Client: How does an antibody grip a patch made largely of small, greasy side chains with lysines among them? That is the problem at this site on the Veg protein from Clostridia.

The target sequence: MEKMNVLDSIKRNIEDHLGEKVVLKANSGRKRVVVNNGIIEKTYPSIFVVRLESDTQRKVSYSYSDVLTKTVQLVFAV

The starting antibody Fv: VH: QVQLQESGPGLVKPSQTLSLTCSFSGFSLSEVFAAVGWIRQPSGKGLEWLAHIDWLGDTDYNPSLKSRLTISKDTSKNQVSLKITSVTAADTAVYFCARGAFFVTDLYSWGQGTLVTVSS VL: DIQMTQSTSSLSASVGDRVTITCRASQSIYGALNWYQQKPGKAVKLLIYWASNLQSGVPSRFSGSGSGTDYTLTISSLQQEDFATYFCQQHFELPATFGQGTKLEIK

Folding the sequences together gives this model.
């Protein structure tokens, strides 16, 4: 299992949380940090989309590579 | 159920190496985003984060102790180990291991702790 | 390092009271703050993660709030089992650091 593609493992984990609440901590450049509460709305082959709790008309997207490099960090409810 | 248990020597003499083991069940470090960290608490004092290791084997150490700390894992045994070299009385504390998540030190489940006393 | 300060080291309250415990960070931590409960001889328990999110299995009388440098833990109606020491912890940057703790005594 440790030889499995790490990006595929991250993608599968996020797919398993589709429709679930998530807290995102993201670096937005120049050492700025953005924290969002939202819901995993949809997944695509290389990115996933989060609908923001603060403004349900807004969505943000991140790549699975962003998670691997810790550019975005995710916290799901346990 | 997630459970963690620390084991250690109880008593260590100054200048020796302190070795601690965290044995856990209910999760595995092969799970995506899984992590285990070590925290200590000297008697009557606050908590001090020491180190963590994650599912990818990435490690982070408290800079104030980094030269003396080594964290490692054995995923197949569900164990994480911490070594602290050149101990002094200041290293006397209760040592906890805890399950973290998602590349951060969100410590969801803790062990009950093991007391280590550094004394001649 | 980010210093976390809990200005009150000990607090006395009665069952049924509303209790507020405060925590201040030496710089903005953007909600990257957890609250923990510690009782003698027991494993430390996570109560609140990311400033305001209630951990699964924690009674709804516990809540967290705050932003920037100032954060609070609130117990809306204190129960007998809530006497313990409460710690805040920042996880915005390494090393993760903890407040010194607030001991809640029921009297």
């Amino acid at each position: 299992m440790e030889k499995m593609n790490v990006l595929d493992s991250i993608k599968r984990n996020i797919e398993d949380h589709l429709g679930e609440k998530v807290v995102l901590k993201a670096n937005s450049g120049r050492k700025r940090v953005v924290v969002n509460n939202g819901i995993i709305e949809k997944t695509y082959p290389s990115i996933f989309v989060v609908r923001l709790e603060s403004d349900t008309q807004r969505k943000v997207s991140y790549s699975y590579s962003d998670v691997l490099t810790k550019t975005v960090q995710l916290v799901f409810a346990v | 159920q997630v459970q963690l248990q620390e084991s250690g020597p109880g008593l260590v003499k100054p200048s020796q190496t302190l070795s601690l083991t965290c044995s856990f069940s209910g999760f595995s470090l092969s799970e995506v985003f899984a992590a285990v960290g070590w925290i200590r608490q000297p008697s009557g004092k606050g908590l001090e984060w020491l180190a963590h290791i994650d599912w990818l084997g990435d490690t982070d150490y408290n800079p104030s102790l980094k030269s003396r700390l080594t964290i490692s894992k054995d995923t197949s045994k569900n164990q994480v180990s911490l070594k602290i070299t050149s101990v002094t009385a200041a290293d006397t504390a209760v040592y906890f291991c805890a399950r973290g998540a998602f590349f951060v030190t969100d410590l969801y489940s803790w062990g009950q702790g093991t007391l280590v006393t550094v004394s001649s | 390092d980010i210093q976390m300060t809990q200005s009150t080291s000990s607090l006395s309250a009665s069952v049924g009271d509303r209790v507020t415990i405060t925590c201040r960070a030496s710089q903005s931590i953007y909600g990257a703050l957890n609250w923990y409960q510690q009782k003698p001889g027991k494993a430390v328990k996570l109560l609140i993660y990311w400033a305001s999110n209630l951990q699964s299995g924690v009674p709804s009388r516990f809540s967290g709030s705050g932003s920037g440098t100032d954060y609070t833990l609130t117990i809306s109606s204190l129960q007998q089992e809530d006497f313990a020491t409460y710690f805040c912890q920042q996880h915005f940057e390494l090393p993760a650091t903890f407040g010194q703790g607030t001991k809640l005594e029921i009297k």

Consultant: It has to cover the nonpolar surface while accommodating the charges. At the start, heavy V32, F33, W55 and L56 together cover the target's helical residues V6, S9, I10, N13 and V67, and heavy D54 and D58 form salt bridges with target K70. CDR-H3 meets the target's last strand and tail, while light W50 and F92 lie against its strands. Numbering is sequential along each chain. Nothing here is measured in a lab; structures and outcomes alike are computed.

Client: Tell me what heavy F33->S + light Y30->R + light Y49->F does to affinity.

Consultant: It lowers predicted affinity, so the starting design remains the current lead. Heavy F33 originally rests against target I10, N13 and V67, while light Y30 and Y49 graze target V35 and A77, respectively. The variant cannot be placed reliably on the target, so its contacts offer no explanation, and no single substitution takes the blame.

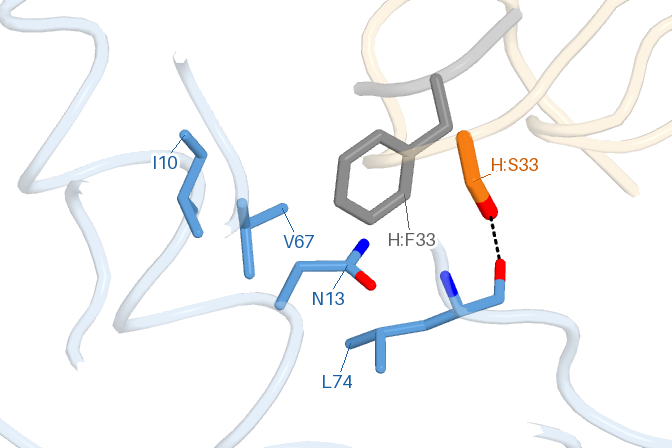
Heavy F33->S beside target I10, N13, V67 and L74, with the old side chain gray, the new one orange and target residues blue. These views use one predicted model apiece and draw its polar contacts as dashes; the description keeps to bonds found in a majority of the models.

Client: Would heavy E31->T strengthen the grip?

Consultant: No, predicted binding stays roughly where it is. Neither side chain makes lasting contact with the target from this CDR-H1 position, which probably explains the indifference. The current lead keeps glutamate.

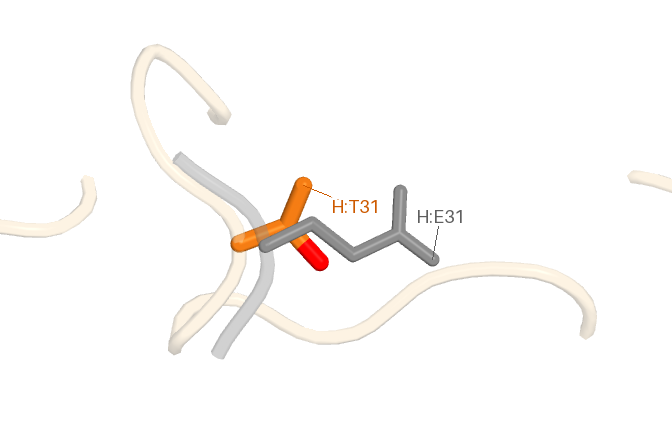
Heavy E31->T, with no target residue close enough to be drawn.

Client: Is the light Q55->R variant going to bind worse?

Consultant: No, it is predicted to bind better, and it becomes the current lead. In CDR-L2, glutamine only brushes V78, the target's last residue, whereas arginine lies against it. Light S56 gains a backbone-to-backbone hydrogen bond with that valine, and heavy F33 reaches target L74. The longer side chain may help settle the target's tail.

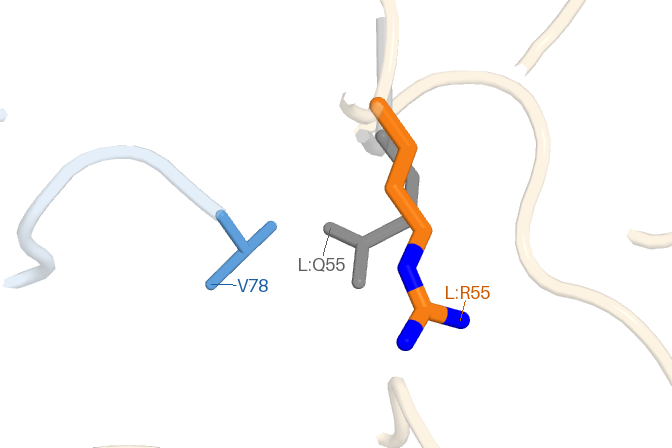
Light Q55->R beside target V78.

Client: Is heavy D58->N + light W50->P expected to enhance or reduce affinity?

Consultant: It is expected to reduce it, so neither substitution is kept. Neutral asparagine gives up the salt bridge to target K70. Proline merely skims the strands where tryptophan covers target V23, K25 and V35. Either the lost charge or the lost aromatic surface could be responsible, despite a new hydrogen bond from light N53 to target N37.

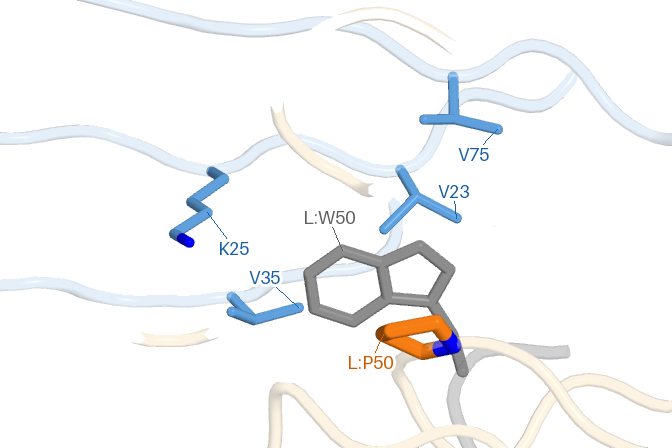
Light W50->P beside target V23, K25, V35 and V75.

Client: Real talk, is heavy A101->Y + heavy F103->G + light F92->D bad news for binding?

Consultant: No, good news: predicted binding rises, and all three enter the current lead. Heavy Y101 reaches target L74 and V75, where alanine has no steady contact, while heavy G103 lets go of target Q73. Light D92 keeps the backbone hydrogen bond to target K25 and trades nonpolar contact for a salt bridge with that lysine. Both new pairings make chemical sense, but their contributions cannot be separated.

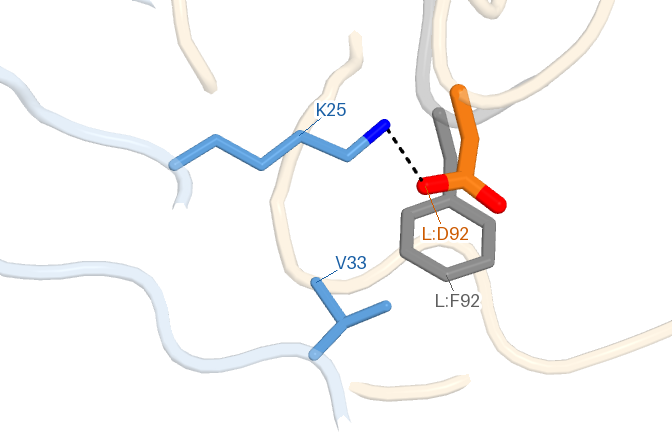
Light F92->D beside target K25 and V33.

Client: Tell me whether light Y30->L leaves binding better or worse than the current lead.

Consultant: Worse, by prediction, so tyrosine stays. Both side chains meet target V33 from CDR-L1, so the contacts do not explain the difference.

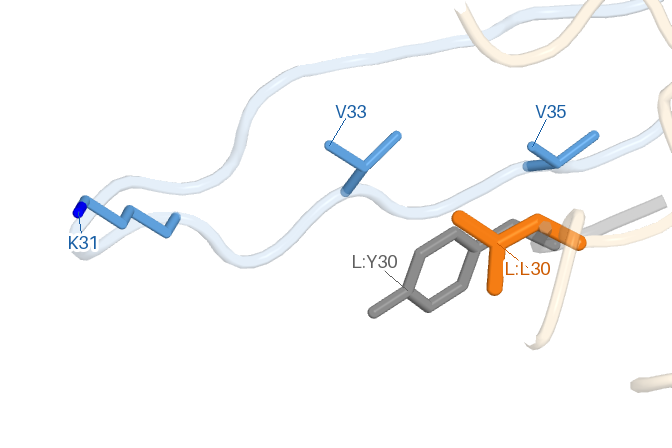
Light Y30->L beside target K31, V33 and V35.

Client: What does heavy F102->M + heavy D106->L do to affinity?

Consultant: It raises predicted affinity greatly, and this CDR-H3 pair joins the current lead. Phenylalanine contacts target V67, K70 and Q73; methionine lies along Q73 and L74. Aspartate hardly reaches target V75, whereas leucine rests against V78. Light Y49 also gains target V75, though heavy F33 loses target L74 and heavy Y108 loses target V78. Replacing a charge with hydrocarbon beside valines plausibly helps, but neither substitution is seen alone.

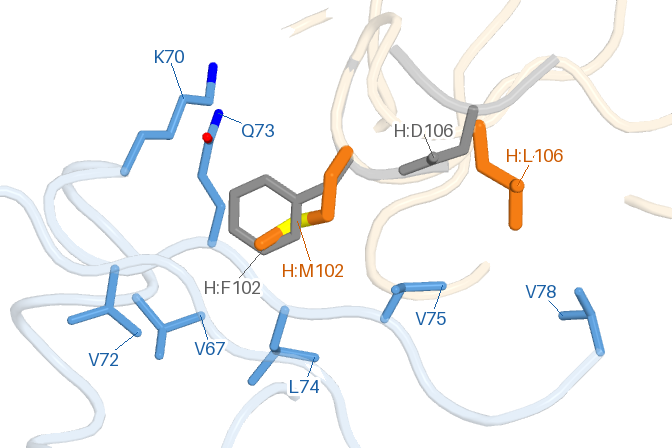
Heavy F102->M + heavy D106->L beside target V67, K70, V72, Q73, L74, V75 and V78.

Client: Should light Y49->V be affinity-enhancing or affinity-reducing?

Consultant: It is expected to be reducing, and the current lead stands. This framework tyrosine lies against target V75 and V78 and hydrogen-bonds to the V78 backbone. Valine retains only the nonpolar contact with V78, presumably because it is shorter and has no hydroxyl.

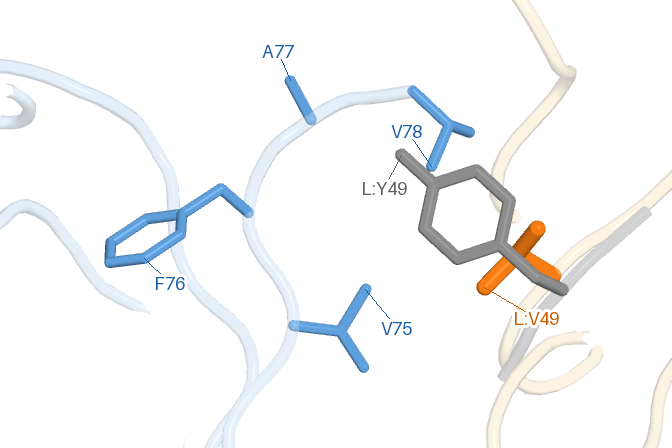
Light Y49->V beside target V75, F76, A77 and V78.

Client: Is heavy Y101->M bad news?

Consultant: No, modelled binding improves, and methionine is carried forward. Tyrosine at this stage contacts target V75, while methionine reaches both V75 and F76. Heavy F33 gains target L74 and F76, and heavy T105 gains target V75, although heavy M102 loses target L74. A flexible nonpolar chain may fit this strand more easily than a rigid ring.

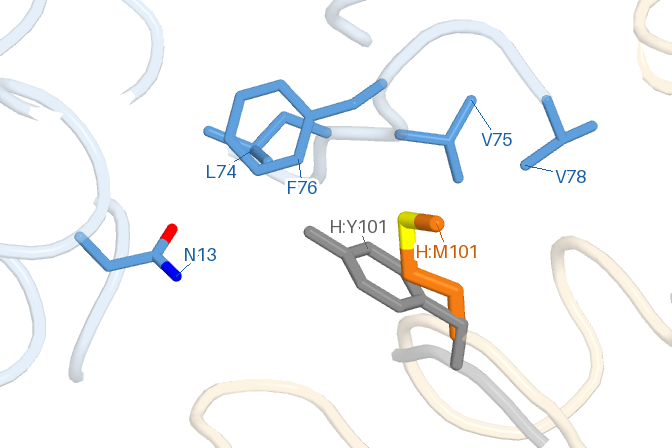
Heavy Y101->M beside target N13, L74, V75, F76 and V78.

Client: With that methionine in place, does light Y49->V leave binding better or worse?

Consultant: Far worse, as predicted, so tyrosine is retained. Valine now loses target V78 altogether, hydrogen bond included, and only grazes V75. Heavy L106 and Y108 also lose target V78, and heavy M101 loses target F76. The tyrosine seems to hold the tail where CDR-H3 can reach it, and the cost of removing it depends on the surrounding sequence.

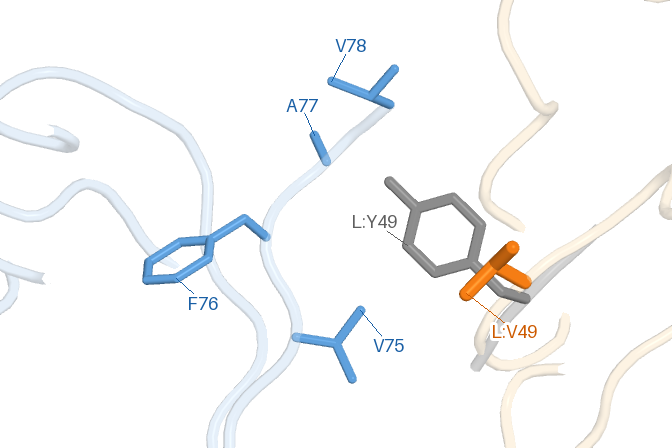
Light Y49->V with target V75, F76, A77 and V78.

Client: Tell me what heavy W55->F + heavy M102->W + light D92->R does to affinity.

Consultant: It sharply lowers predicted affinity, and none of it is kept. Heavy W55 spans target V6, S9 and I10, whereas phenylalanine just brushes V6. Light R92 forfeits the salt bridge and backbone hydrogen bond to target K25 and brings like charges together. Heavy W102 adds contact with target V67 and K70 and a hydrogen bond to the L74 backbone. The losses may outweigh those gains, or the added bulk may itself hurt.

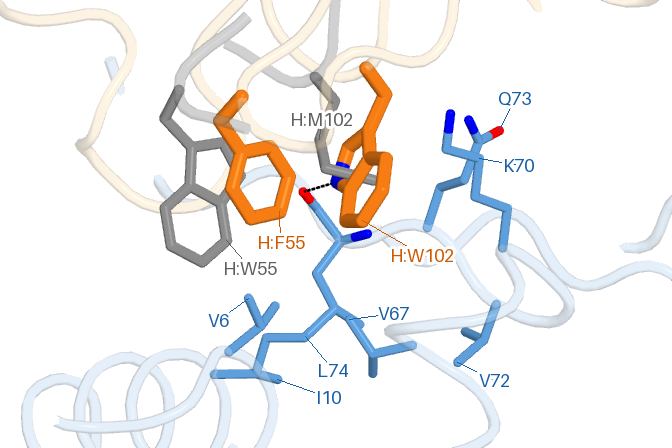
Heavy M102->W + heavy W55->F beside target V6, I10, V67, K70, V72, Q73 and L74.

Client: Would heavy F33->W + heavy L56->V + light W50->F tighten the hold?

Consultant: No, the modelled grip is much weaker, and the current lead is unchanged. Heavy F33 touches target I10, N13, V67, L74 and F76, but tryptophan keeps only I10 and V67. Heavy V56 still meets target V6, and light F50 preserves the old strand contacts while adding target V75. A poor fit of the larger ring at heavy 33 is plausible, though not isolated.

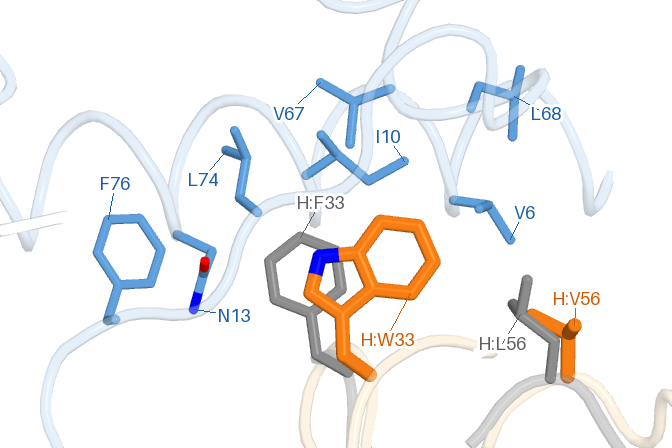
Heavy F33->W + heavy L56->V beside target V6, I10, N13, V67, L68, L74 and F76.

Client: Is the heavy G100->E + light Y30->G variant going to bind worse?

Consultant: Yes, far worse in the prediction, so both are dropped. Glycine at light 30 loses target V33 and scarcely reaches V35. Heavy 100 has no stable target contact either way, yet its neighbors rearrange: heavy M101 and M102 lose target F76 and Q73, while heavy G103 and V104 gain contacts. Glutamate may reshape CDR-H3, but the missing tyrosine could matter as much.

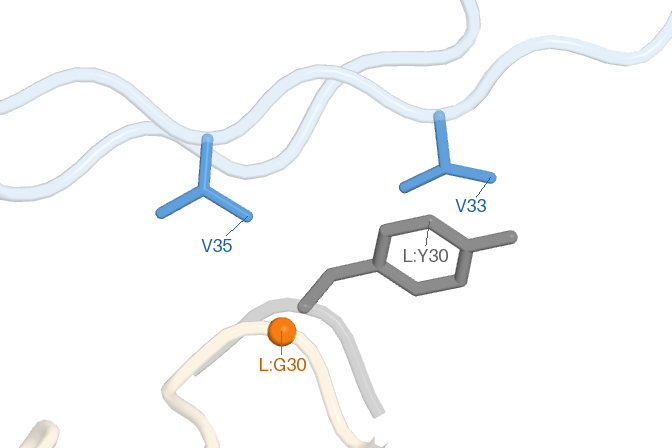
Light Y30->G beside target V33 and V35.

Client: Is light Y49->N expected to enhance affinity or reduce it?

Consultant: It is expected to reduce it greatly, and tyrosine stays. Asparagine makes only glancing contact with target V75 and none with V78, and heavy M101, L106 and Y108 each lose contact along that stretch. An amide can hydrogen-bond, but it apparently lacks the reach and nonpolar surface needed here.

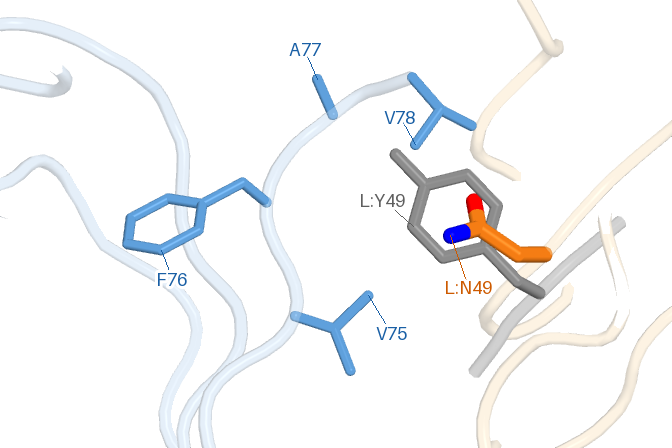
Light Y49->N beside target V75, F76, A77 and V78.

Client: Frankly, is heavy L106->W bad news for binding?

Consultant: Yes, predicted binding suffers, so leucine remains. Both residues contact target V75 and V78, but the surrounding loop shifts. Heavy M101 loses target F76, heavy T105 loses target V75, and heavy M102 moves from target Q73 to L68 and K70. The bulky ring may displace its neighbors without reaching anything new.

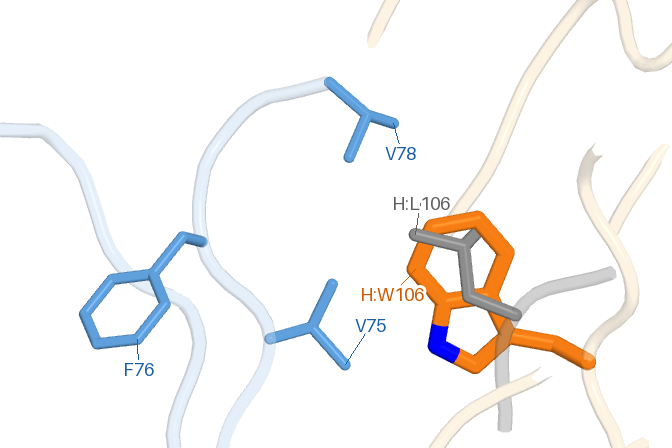
Heavy L106->W beside target V75, F76 and V78.

Client: Does heavy F33->M + heavy Y108->F bind better or worse than the current lead?

Consultant: Much worse, as modelled, and neither is adopted. Methionine only skims target N13, V67 and L74, giving up the ring's contacts with I10 and F76. Heavy F108 keeps target V78 and adds V75. That points toward heavy 33, although the lost hydroxyl at heavy 108 could contribute.

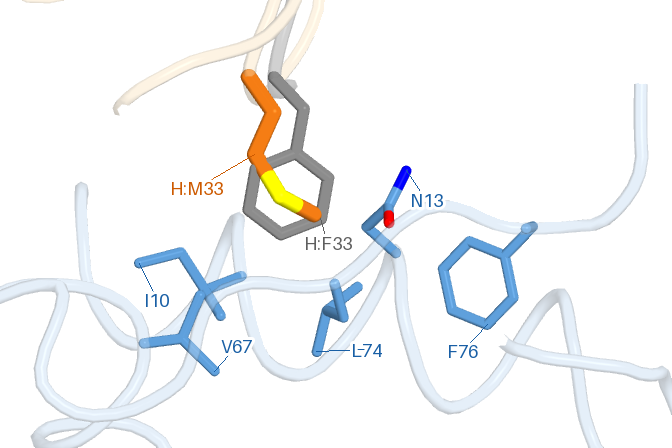
Heavy F33->M beside target I10, N13, V67, L74 and F76.

Client: What does light W50->F do to affinity on its own?

Consultant: It leaves predicted affinity about unchanged, and the current lead keeps tryptophan. Phenylalanine still covers target V23, K25 and V35 and adds V75, so a smaller aromatic ring seems sufficient. The large drop when it accompanies heavy F33->W + heavy L56->V therefore probably involves those substitutions. Here heavy F33 loses target L74 and F76, and heavy M101 also loses F76, while heavy M102 and V104 gain contacts. Losing target F76 is thus not always costly.

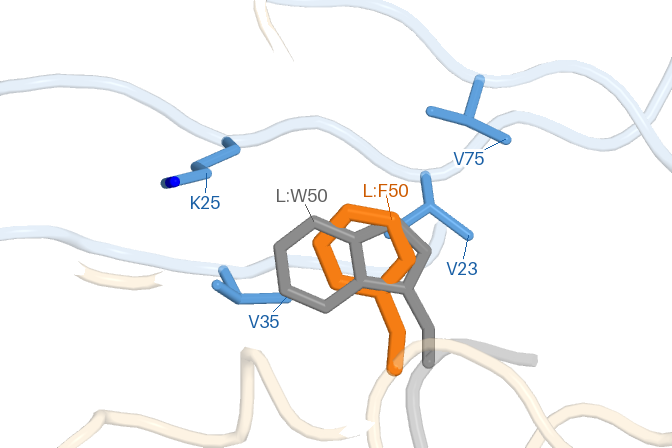
Light W50->F beside target V23, K25, V35 and V75.

Client: Which design ranks best overall?

Consultant: The one carrying heavy A101->M + heavy F102->M + heavy F103->G + heavy D106->L + light Q55->R + light F92->D. It is predicted to bind far better than the start, with a confidently modelled interface.

Its sequence: VH: QVQLQESGPGLVKPSQTLSLTCSFSGFSLSEVFAAVGWIRQPSGKGLEWLAHIDWLGDTDYNPSLKSRLTISKDTSKNQVSLKITSVTAADTAVYFCARGMMGVTLLYSWGQGTLVTVSS VL: DIQMTQSTSSLSASVGDRVTITCRASQSIYGALNWYQQKPGKAVKLLIYWASNLRSGVPSRFSGSGSGTDYTLTISSLQQEDFATYFCQQHDELPATFGQGTKLEIK

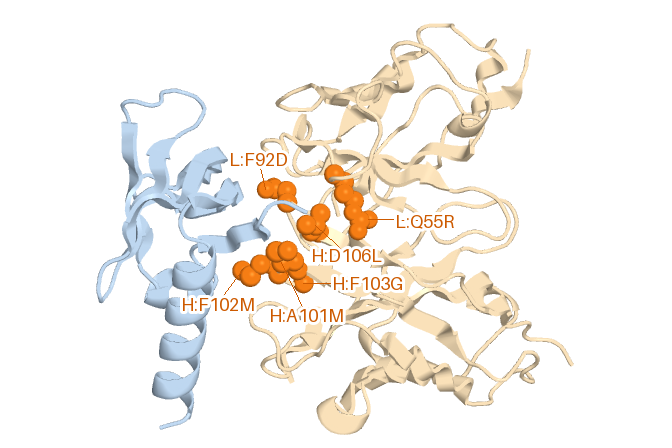
The whole final complex, with the target pale blue, the binder pale orange and side chains that differ from the start as orange spheres.

Client: So what does this target want from a binder?

Consultant: The predictions favor well-fitted nonpolar side chains, with acids facing the lysines. Against the target's helices, that means phenylalanine at heavy 33 and tryptophan at heavy 55, flanked by heavy V32 and L56. Heavy D54 and D58 pair with target K70, and light D92 with target K25. Those preferences rest on contacts and combined substitutions.

Single substitutions give firmer support along target V75 to V78: flexible methionine at heavy 101, leucine over tryptophan at heavy 106, long arginine at light 55, and tyrosine at light 49, which supplies both a ring and a hydrogen bond. Over the other strands, tyrosine is favored at light 30, and either tryptophan or phenylalanine serves at light 50.

The predictions argue against shortening light 49 or 30 and against adding bulk at heavy 106. More tentatively, they disfavor replacing heavy F33, putting proline at light 50, and neutralizing or reversing the acids that face the target's lysines.